The site on this target sets a mixed chemical problem. Greasy side chains lie close to positively charged ones, and exposed backbone in a loop offers polar partners of its own. A binder has to cover the greasy parts with side chains of the right shape, answer the positive charges with negative ones, and avoid burying a polar group that has no partner.

The target is a DUF2141 domain-containing protein from Thermoanaerobaculia bacterium, and the binder is an antibody Fv with a heavy and a light chain. Every structure and every binding outcome described here was computed, and none was measured. Residues are numbered sequentially along each chain.

Target sequence: MHTRLLTLSLVVGLAVSACDGSTPTQPTSSSIVLQKATVSVAGTVVNGTTVSRDHETGASTRFEAHLVDLAGRPALGHTARIDYMRPNGHGSMMNGGRMTLYDDGTHGDRMANDGIYCFEDFGGEYGCHGANAPMGRHDYDFFGMDHSNGETNHMLVTVTVG

Starting design, heavy then light chain: VH: QVQLVQSGAEVKKPGASVKVSCRASGYDFAYFNMHWVRQAPGQGLEWMGWSFPYVGATNYTQKFQGRVTLTTDTSINTAYMELSRLRPDDTAVYYCARINVVIWSEDDDSPWGQGTLVTVSS VL: QSVLTQPPSASGSPGQSVTISCTGTSNDDELDDYLSWYQHHPGKAPKLMIYEVSKRASGVPDRFSGSKSGNTASLTVSGLQAEDEADYYCNSDDDDYTWVFGGGTKLTVL

Backbone model:
Amino acid sequence: MHTRLLTLSLVVGLAVSACDGSTPTQPTSSSIVLQKATVSVAGTVVNGTTVSRDHETGASTRFEAHLVDLAGRPALGHTARIDYMRPNGHGSMMNGGRMTLYDDGTHGDRMANDGIYCFEDFGGEYGCHGANAPMGRHDYDFFGMDHSNGETNHMLVTVTVG
Amino acid sequence: QVQLVQSGAEVKKPGASVKVSCRASGYDFAYFNMHWVRQAPGQGLEWMGWSFPYVGATNYTQKFQGRVTLTTDTSINTAYMELSRLRPDDTAVYYCARINVVIWSEDDDSPWGQGTLVTVSS
Amino acid sequence: QSVLTQPPSASGSPGQSVTISCTGTSNDDELDDYLSWYQHHPGKAPKLMIYEVSKRASGVPDRFSGSKSGNTASLTVSGLQAEDEADYYCNSDDDDYTWVFGGGTKLTVL
């Protein structure tokens, strides 16, 4: 397998144009872009849907972030994060947390260095949709981290546990 | 439905400029490169360059440096290719395309516009 | 600048298999894993058939397959049908974030 390596010391000539009503010259804090974010249960993408609590199967919840570089190639050697909010079971109150997604063949990642950063939650009764998962809207705010701790664009994915 | 819809055919004289538009729908326009490719009569496909809306960056082949300007307007999901100092051998069908190096899912098709014929003649 | 070389033409009879090659420069021992194949019928937009060397794009019949060995990629069309008559292009990017198409192969169904 031929792996395309991007050397950090090799400067590719980027033509940055600034003209009337056109694209800004440097609008971002990151050299990488988040192109897709998904939440899946048992292999099915559930973005924006309602899922039932899982009383029987123990099916995992899989989180994926797809990162690219400036050319649209897989962005390698980074991480992605999710800042999430879930109901805490006390009226409209919410609990926040953070997950890290990896592209190193761990944490449910099927193939290292493919630009798909993932985390798979096998959490049983208290997992994302387990028997004791909080009922209501779960917000997952995905973003990538570049090597200078700059954030990519963010993508909000919602899943409702009903 | 992912779609790229281009502006209509143009007839130009040598020395003029042309600006072809490409309106995108059905995906997050800002987060993907938009490529421009042309095909002159009887010739193969020729890659011209890309623009990346979110980053505000562009890249071109050496052949088109100084004559091509690629811009985007994310408020209307539209990419533009402007080619200046036109010559008769710039007569071609010009395509915009989302050329994905990887395809993450069925929804990430690699769509092409329908093409815009630009004719440059005296 | 990289070059992708294809034979200018290929032909086959209905039901046969045809293989179209795409060869990189002699200074490149191995083609990129991000090589694609496009089908182009005159008067229409090009259509992605194969990406990442061997993966079929959505809606592409199983009779289209791709592979790579060293400096050469191959597109194989099995069970050849009349509608397969078209121009076929390989396409790859380069380390400087530029793209190149092969010269194209006109496939004729006899």

On the target, V33, L70, A71 and P74 supply greasy surface, K36 and R73 supply positive charge, and Q35 and N153 are polar. In the starting design's modelled complex, heavy Y31, F32 and N33 (CDR-H1) and F52, Y54 and V55 (CDR-H2) covered V33, Q35, L70 and N153. In CDR-H3, V101 and V102 lay against G72, R73 and P74, W104 reached Q35 and its neighbors, and S105 and D108 met K36. Light Y34, D93, Y97 and W99 gathered around A71, R73 and P74.

## Variant 1: heavy Y31E/F32Y

This variant changed two neighboring CDR-H1 residues, heavy Y31 to glutamate and heavy F32 to tyrosine. It was expected to be a weaker binder than the starting design, which stayed the running best. Before the change, heavy Y31 packed against target V33, N153 and M155, and its backbone hydrogen-bonded to Q35; heavy F32 packed on Q35. The variant's complex was not predicted with confidence, so its new contacts cannot be read. A likely reason is that glutamate put a negative charge where an aromatic ring had rested partly on greasy V33 and M155. The pair was tested together, so the blame could not yet be divided.

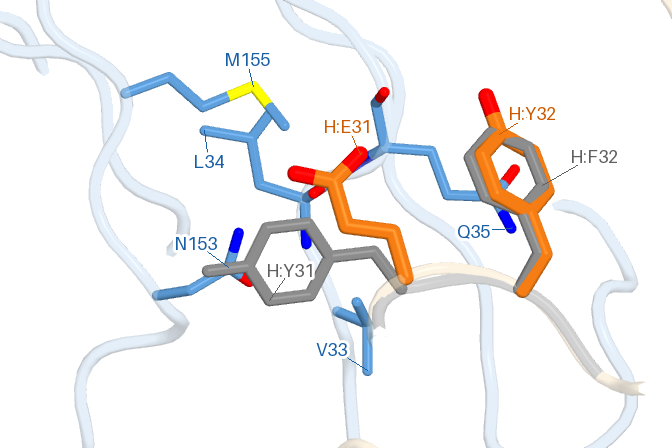
Heavy Y31E/F32Y near target V33, Q35, N153 and M155, with the old side chains in gray, the new ones in orange and the target's residues in blue. Throughout, dashed lines are the polar contacts of just the one model drawn; only those that persist from model to model count as bonds in the text.

## Variant 2: heavy N33Y/F52V

Here heavy N33, at the end of CDR-H1, became tyrosine, and heavy F52 in CDR-H2 became valine. The variant was expected to be a weaker binder, and the starting design was kept. The side chain of heavy N33 had hydrogen-bonded to the backbone of target L70, while heavy F52 had packed on V33 and L70. No reliable arrangement was predicted for the replacements. Size may be the issue: tyrosine is much bulkier than asparagine, and valine is much smaller than phenylalanine. Which mutation mattered more is unknown.

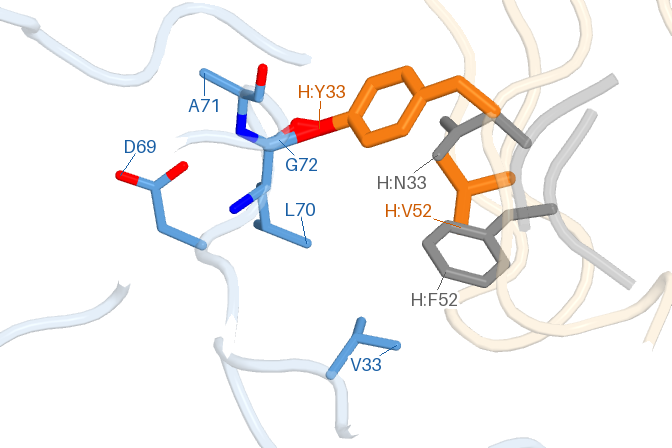
Heavy N33Y/F52V near target V33, L70, A71 and G72.

## Variant 3: heavy F52I/light D32Y

Heavy F52 was now replaced by isoleucine, and light D32 in CDR-L1 by tyrosine. This variant was expected to be a far stronger binder than the starting design, and it became the running best. The contacts do not readily explain so large a gain. Heavy I52 only grazed target L70, where phenylalanine had packed on both V33 and L70, and light residue 32 had no steady contact with the target before or after. The one new contact was made by heavy W50, which now packed on A71. Possibly the smaller isoleucine let neighboring residues settle better, but light D32Y came with it and may have contributed.

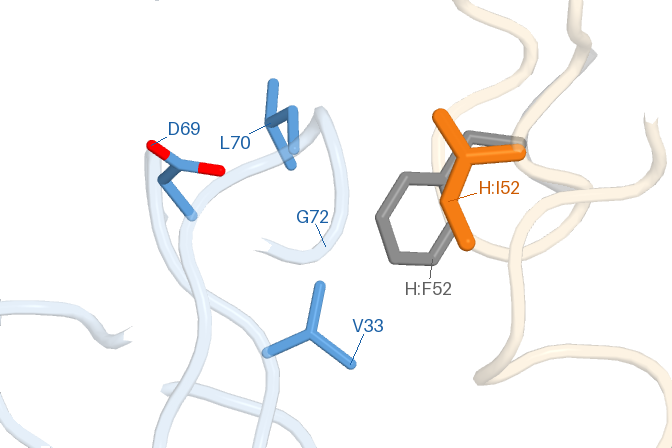
Heavy F52I near target V33, L70 and G72.

## Variant 4: heavy N33Y/Y54N/A57R

Three heavy-chain mutations were added to the running best: N33Y in CDR-H1, and Y54N and A57R in CDR-H2. The result was expected to be a far weaker binder, so the running best did not change. In that design, the side chain of heavy N33 hydrogen-bonded to the backbone of target L70 and G72 and packed on A71. Heavy Y54 packed on T28, V33 and N153 and also hydrogen-bonded to the backbone of N153. Heavy A57 had no steady contact. The variant's own pose was too uncertain to interpret. One plausible reason is that asparagine has no aromatic ring with which to replace the packing of Y54, though any of the three mutations could have done the harm.

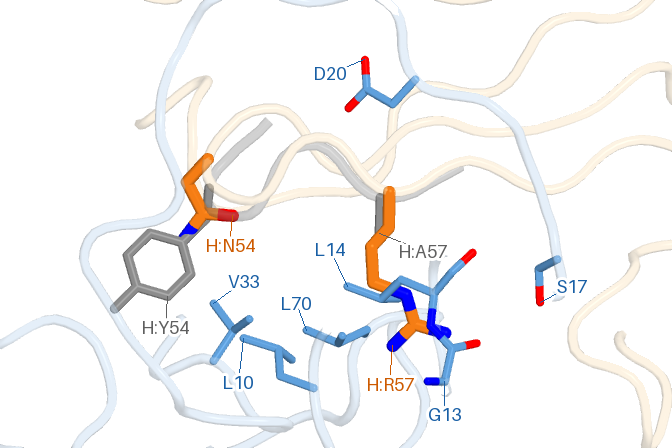
Heavy Y54N/A57R near target L10, L14, V33 and L70.

## Variant 5: heavy S105D/light E30G/W99F

This variant combined heavy S105D in CDR-H3 with light E30G in CDR-L1 and light W99F in CDR-L3. It was expected to be a stronger binder and became the running best. Heavy S105 had hydrogen-bonded to target K36; aspartate formed a salt bridge with it instead. Light F99 kept the packing on A71 that tryptophan had provided, and light residue 30 touched nothing steadily in either design. Elsewhere, heavy I52 gained packing on V33 and light Y34 on R73, while heavy N33 lost A71 and heavy Y54 lost V33. Pairing a negative charge with the lysine's positive one is a reasonable explanation, although the three mutations were not separated.

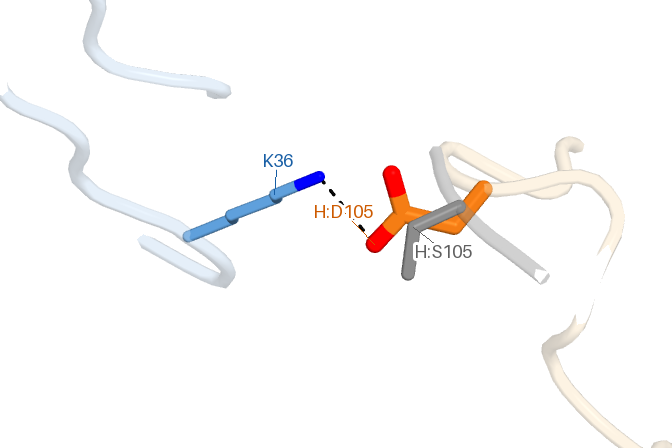
Heavy S105D near target K36.

## Variant 6: heavy V101G/light F99L

In this variant, heavy V101 in CDR-H3 became glycine and light F99 in CDR-L3 became leucine. It was expected to be a far weaker binder, and the running best stood. Heavy V101 had packed on target G72 and R73, and light F99 on A71. The new complex was not modelled confidently enough to show what replaced those contacts. Glycine has no side chain to pack with, which probably cost the loop some of its grip. The leucine may also have played a part.

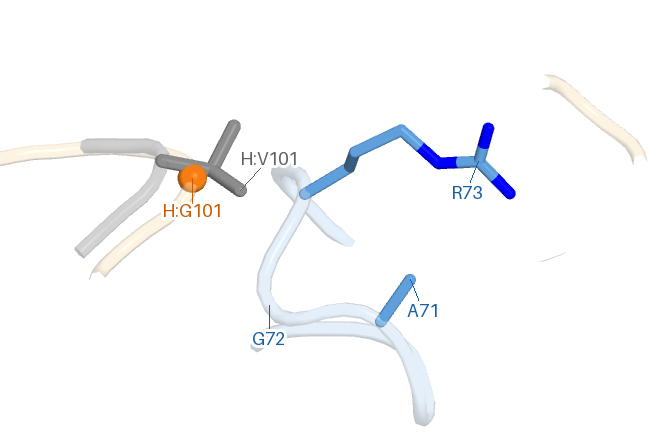
Heavy V101G near target A71, G72 and R73.

## Variant 7: heavy D105Y/light Y34Q/Y97H

Heavy D105 was changed to tyrosine, light Y34 to glutamine and light Y97 to histidine. The variant was expected to be a far weaker binder and was not carried forward. Heavy Y105 still packed on target K36, but the salt bridge was gone. Light Q34 lost the packing that tyrosine had made on R73 and P74. Light H97 kept A71 and R73 but lost L70. Heavy N33 regained packing on A71, evidently too little to compensate. An uncharged tyrosine cannot neutralize a lysine, which may explain part of the drop; the two light-chain mutations may account for the rest.

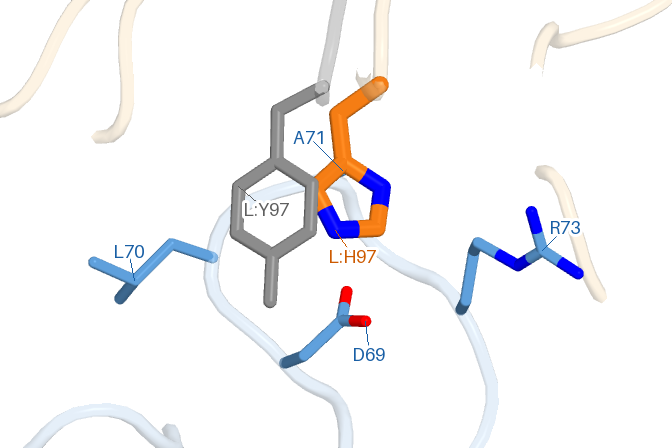
Light Y97H near target L70, A71 and R73.

## Variant 8: heavy Y31R/V102I/light Y34R

This variant placed arginine at heavy 31 and light 34, and isoleucine at heavy 102 in CDR-H3. It was expected to be a far weaker binder, leaving the running best in place. Heavy R31 kept the backbone hydrogen bond to target Q35 and packed on Q35 and M155, but lost V33 and N153. Heavy I102 packed on P74 just as valine had. Light R34 still packed on R73 but no longer on P74, and it held its positive charge close to that of R73. Repulsion between these like charges is a likely contributor, although heavy Y31R may have added to the loss.

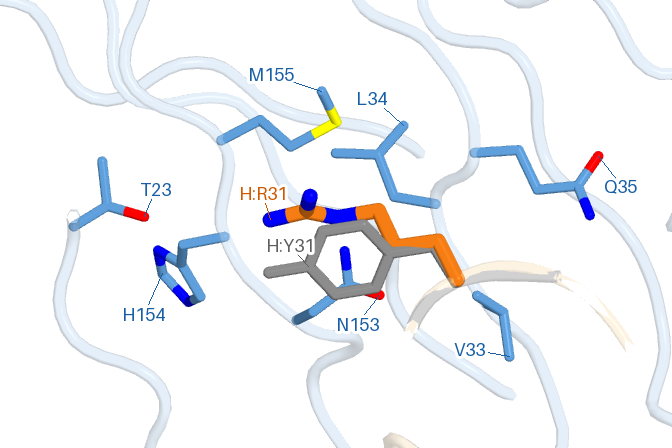
Heavy Y31R near target V33, Q35, N153 and M155.

## Variant 9: heavy Y54F/light F99V

Heavy Y54 became phenylalanine, which removes only a hydroxyl group, and light F99 became valine. The variant was expected to be a far weaker binder, and the running best was retained. Heavy F54 packed on target T152 and N153 as tyrosine had. Light V99, by contrast, lost its steady contact with A71. Heavy I52 shifted its packing from V33 to L70. The visible loss therefore lay at light 99, where valine is smaller and has no aromatic ring. Even so, a cost from the missing hydroxyl at heavy 54 cannot be excluded.

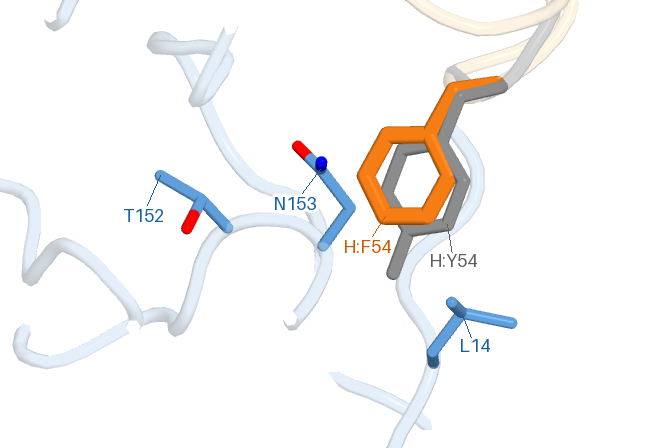
Heavy Y54F near target L14, T152 and N153.

## Variant 10: heavy Y31H/light Y97N

Histidine replaced heavy Y31, and asparagine replaced light Y97. The variant was expected to bind about as well as the running best, which was kept. Heavy H31 preserved the packing on target V33 and N153 and the backbone hydrogen bond to Q35. It lost M155 but added a hydrogen bond to N153. Light N97 still packed on A71; it gave up its packing on L70 and R73 and hydrogen-bonded to R73 instead. New polar contacts may have offset the lost packing.

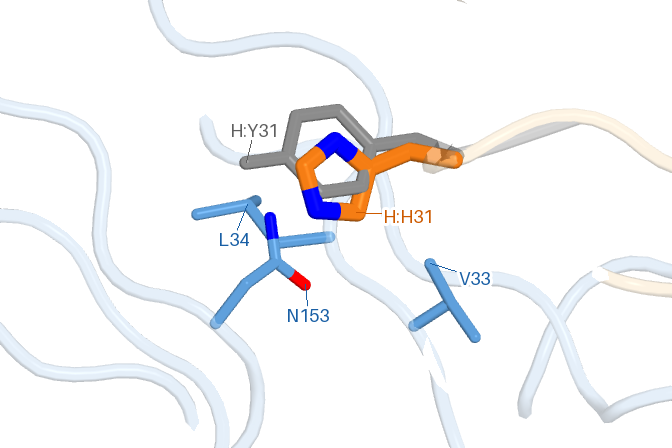
Heavy Y31H near target V33, L34 and N153.

## Variant 11: heavy V55N/light D93V/D96N

Heavy V55 in CDR-H2 became asparagine, while in CDR-L3 light D93 became valine and light D96 became asparagine. This variant was expected to be a stronger binder, and it became the running best. Heavy N55 packed on target L10 rather than L70. Light V93 packed on R73, giving up the salt bridge that aspartate had made there, and light N96 made only slight contact with H2. Heavy I52 moved from V33 to L70, and light Y97 gained D69. These contacts give no clear reason for the gain, particularly as a salt bridge was lost, and the three mutations cannot be ranked.

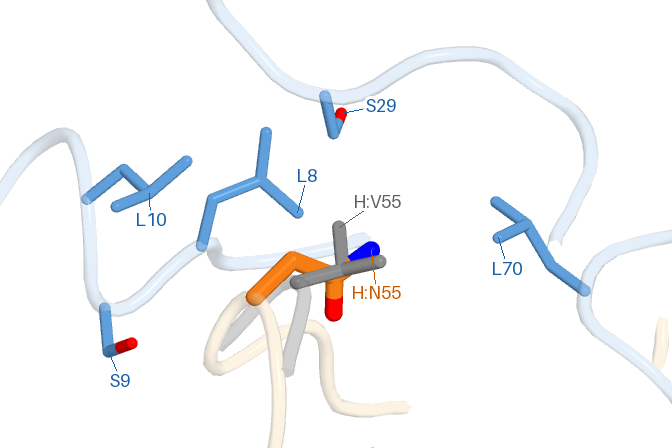
Heavy V55N near target S9, L10 and L70.

## Variant 12: light Y34S/D95N/F99L

All three mutations fell in the light chain: Y34S in CDR-L1, and D95N and F99L in CDR-L3. The variant was expected to be a far weaker binder, and it was set aside. Light Y34 had packed on target R73 and P74, light D95 had formed a salt bridge with R73, and light F99 had packed on A71. Afterward S34 and N95 made only slight contact with R73, L99 had no steady contact, and the binder's predicted placement shifted. Neutral asparagine cannot form a salt bridge with arginine, a probable part of the loss, but all three contacts weakened at once.

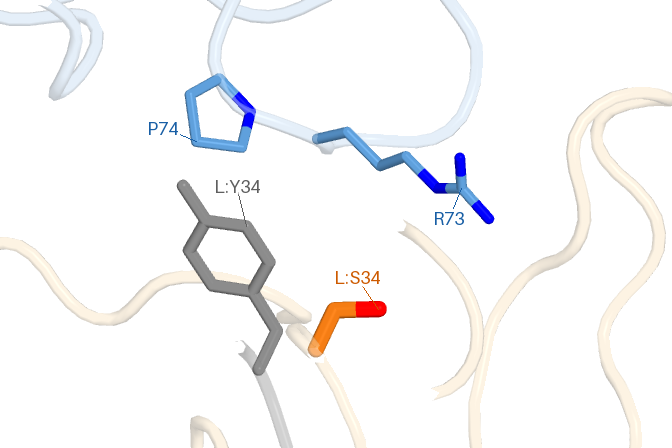
Light Y34S near target R73 and P74.

## Variant 13: heavy F32Y/light A57L

Heavy F32Y appeared again, this time with light A57L in CDR-L2. The variant was expected to be neither a stronger nor a weaker binder, and the running best was not replaced. Heavy Y32 packed on target Q35 just as phenylalanine had, and light residue 57 had no steady contact in either form. Both side chains at heavy 32 are aromatic rings of similar size, which fits the unchanged result. It also makes heavy Y31E the likelier culprit in variant 1, though the surrounding design had changed since then.

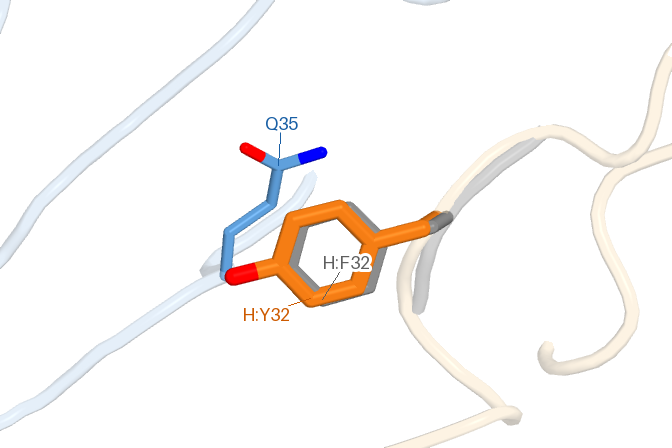
Heavy F32Y near target Q35.

## Variant 14: heavy F32Y/M34I/light T98K

Heavy F32Y was now joined by heavy M34I in CDR-H1 and light T98K in CDR-L3. The variant was expected to match the running best, which was kept. Heavy Y32 again packed on target Q35. Neither heavy 34 nor light 98 had a steady contact before or after, so even the added positive charge of the lysine met no target residue steadily. That absence of contact is consistent with the flat outcome.

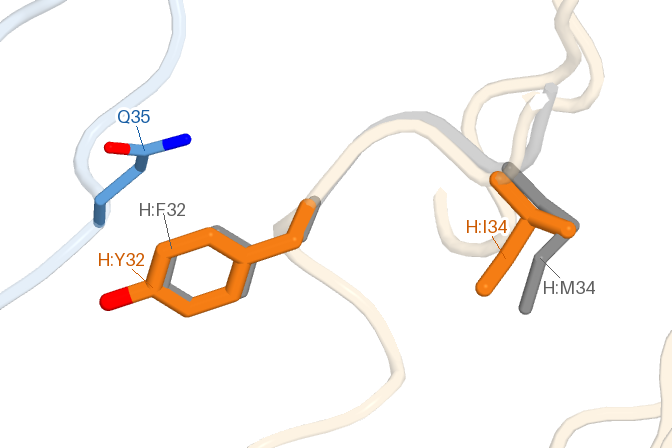
Heavy F32Y/M34I near target Q35.

## What this target wants from a binder

The overall best design was therefore variant 11, which combined heavy F52I/V55N/S105D with light E30G/D32Y/D93V/D96N/W99F. It was expected to be a far stronger binder than the starting design, with moderate confidence in its modelled interface.

Final design, heavy then light chain: VH: QVQLVQSGAEVKKPGASVKVSCRASGYDFAYFNMHWVRQAPGQGLEWMGWSIPYNGATNYTQKFQGRVTLTTDTSINTAYMELSRLRPDDTAVYYCARINVVIWDEDDDSPWGQGTLVTVSS VL: QSVLTQPPSASGSPGQSVTISCTGTSNDDGLYDYLSWYQHHPGKAPKLMIYEVSKRASGVPDRFSGSKSGNTASLTVSGLQAEDEADYYCNSVDDNYTFVFGGGTKLTVL

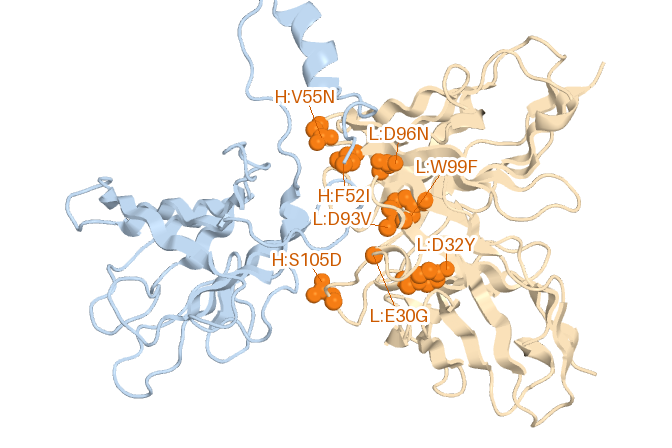
The whole final complex, with the target in pale blue, the binder in pale orange and the side chains that differ from the start as orange spheres.

Against the greasy and polar surface around target V33, Q35 and N153, the predictions favor aromatic side chains on the heavy chain. Tyrosine or histidine served at 31, whereas glutamate and arginine appeared only in weaker variants. Phenylalanine and tyrosine were interchangeable at 32. Tyrosine is the safest choice at 54, since both replacements came in far weaker variants.

Around target L70, asparagine suited heavy 33, and both variants with tyrosine there were weaker. Isoleucine is favored at heavy 52, and asparagine is acceptable at 55, though neither was tested alone. Valine at heavy 101 is worth keeping for its packing on G72 and R73. Heavy W104, which was never varied, contacted Q35, H66, V68 and I116 in the final model.

The charged residues call for matching. Aspartate at heavy 105 is favored opposite K36, and aspartate at light 95 opposite R73. Negative charge was not needed everywhere near R73, because valine at light 93 was part of a stronger design.

On the light chain, tyrosine at 34 and an aromatic residue at 99 are favored beside A71, R73 and P74. Glutamine, arginine and serine at 34, and leucine and valine at 99, all appeared in far weaker variants, always with other mutations. Light 97 is less clear: asparagine was tolerated there, while histidine came in a far weaker combination.

The predictions advise against placing positive charge beside R73, removing the negative partners of K36 and R73, and trimming the side chains that pack against the L70 to P74 loop.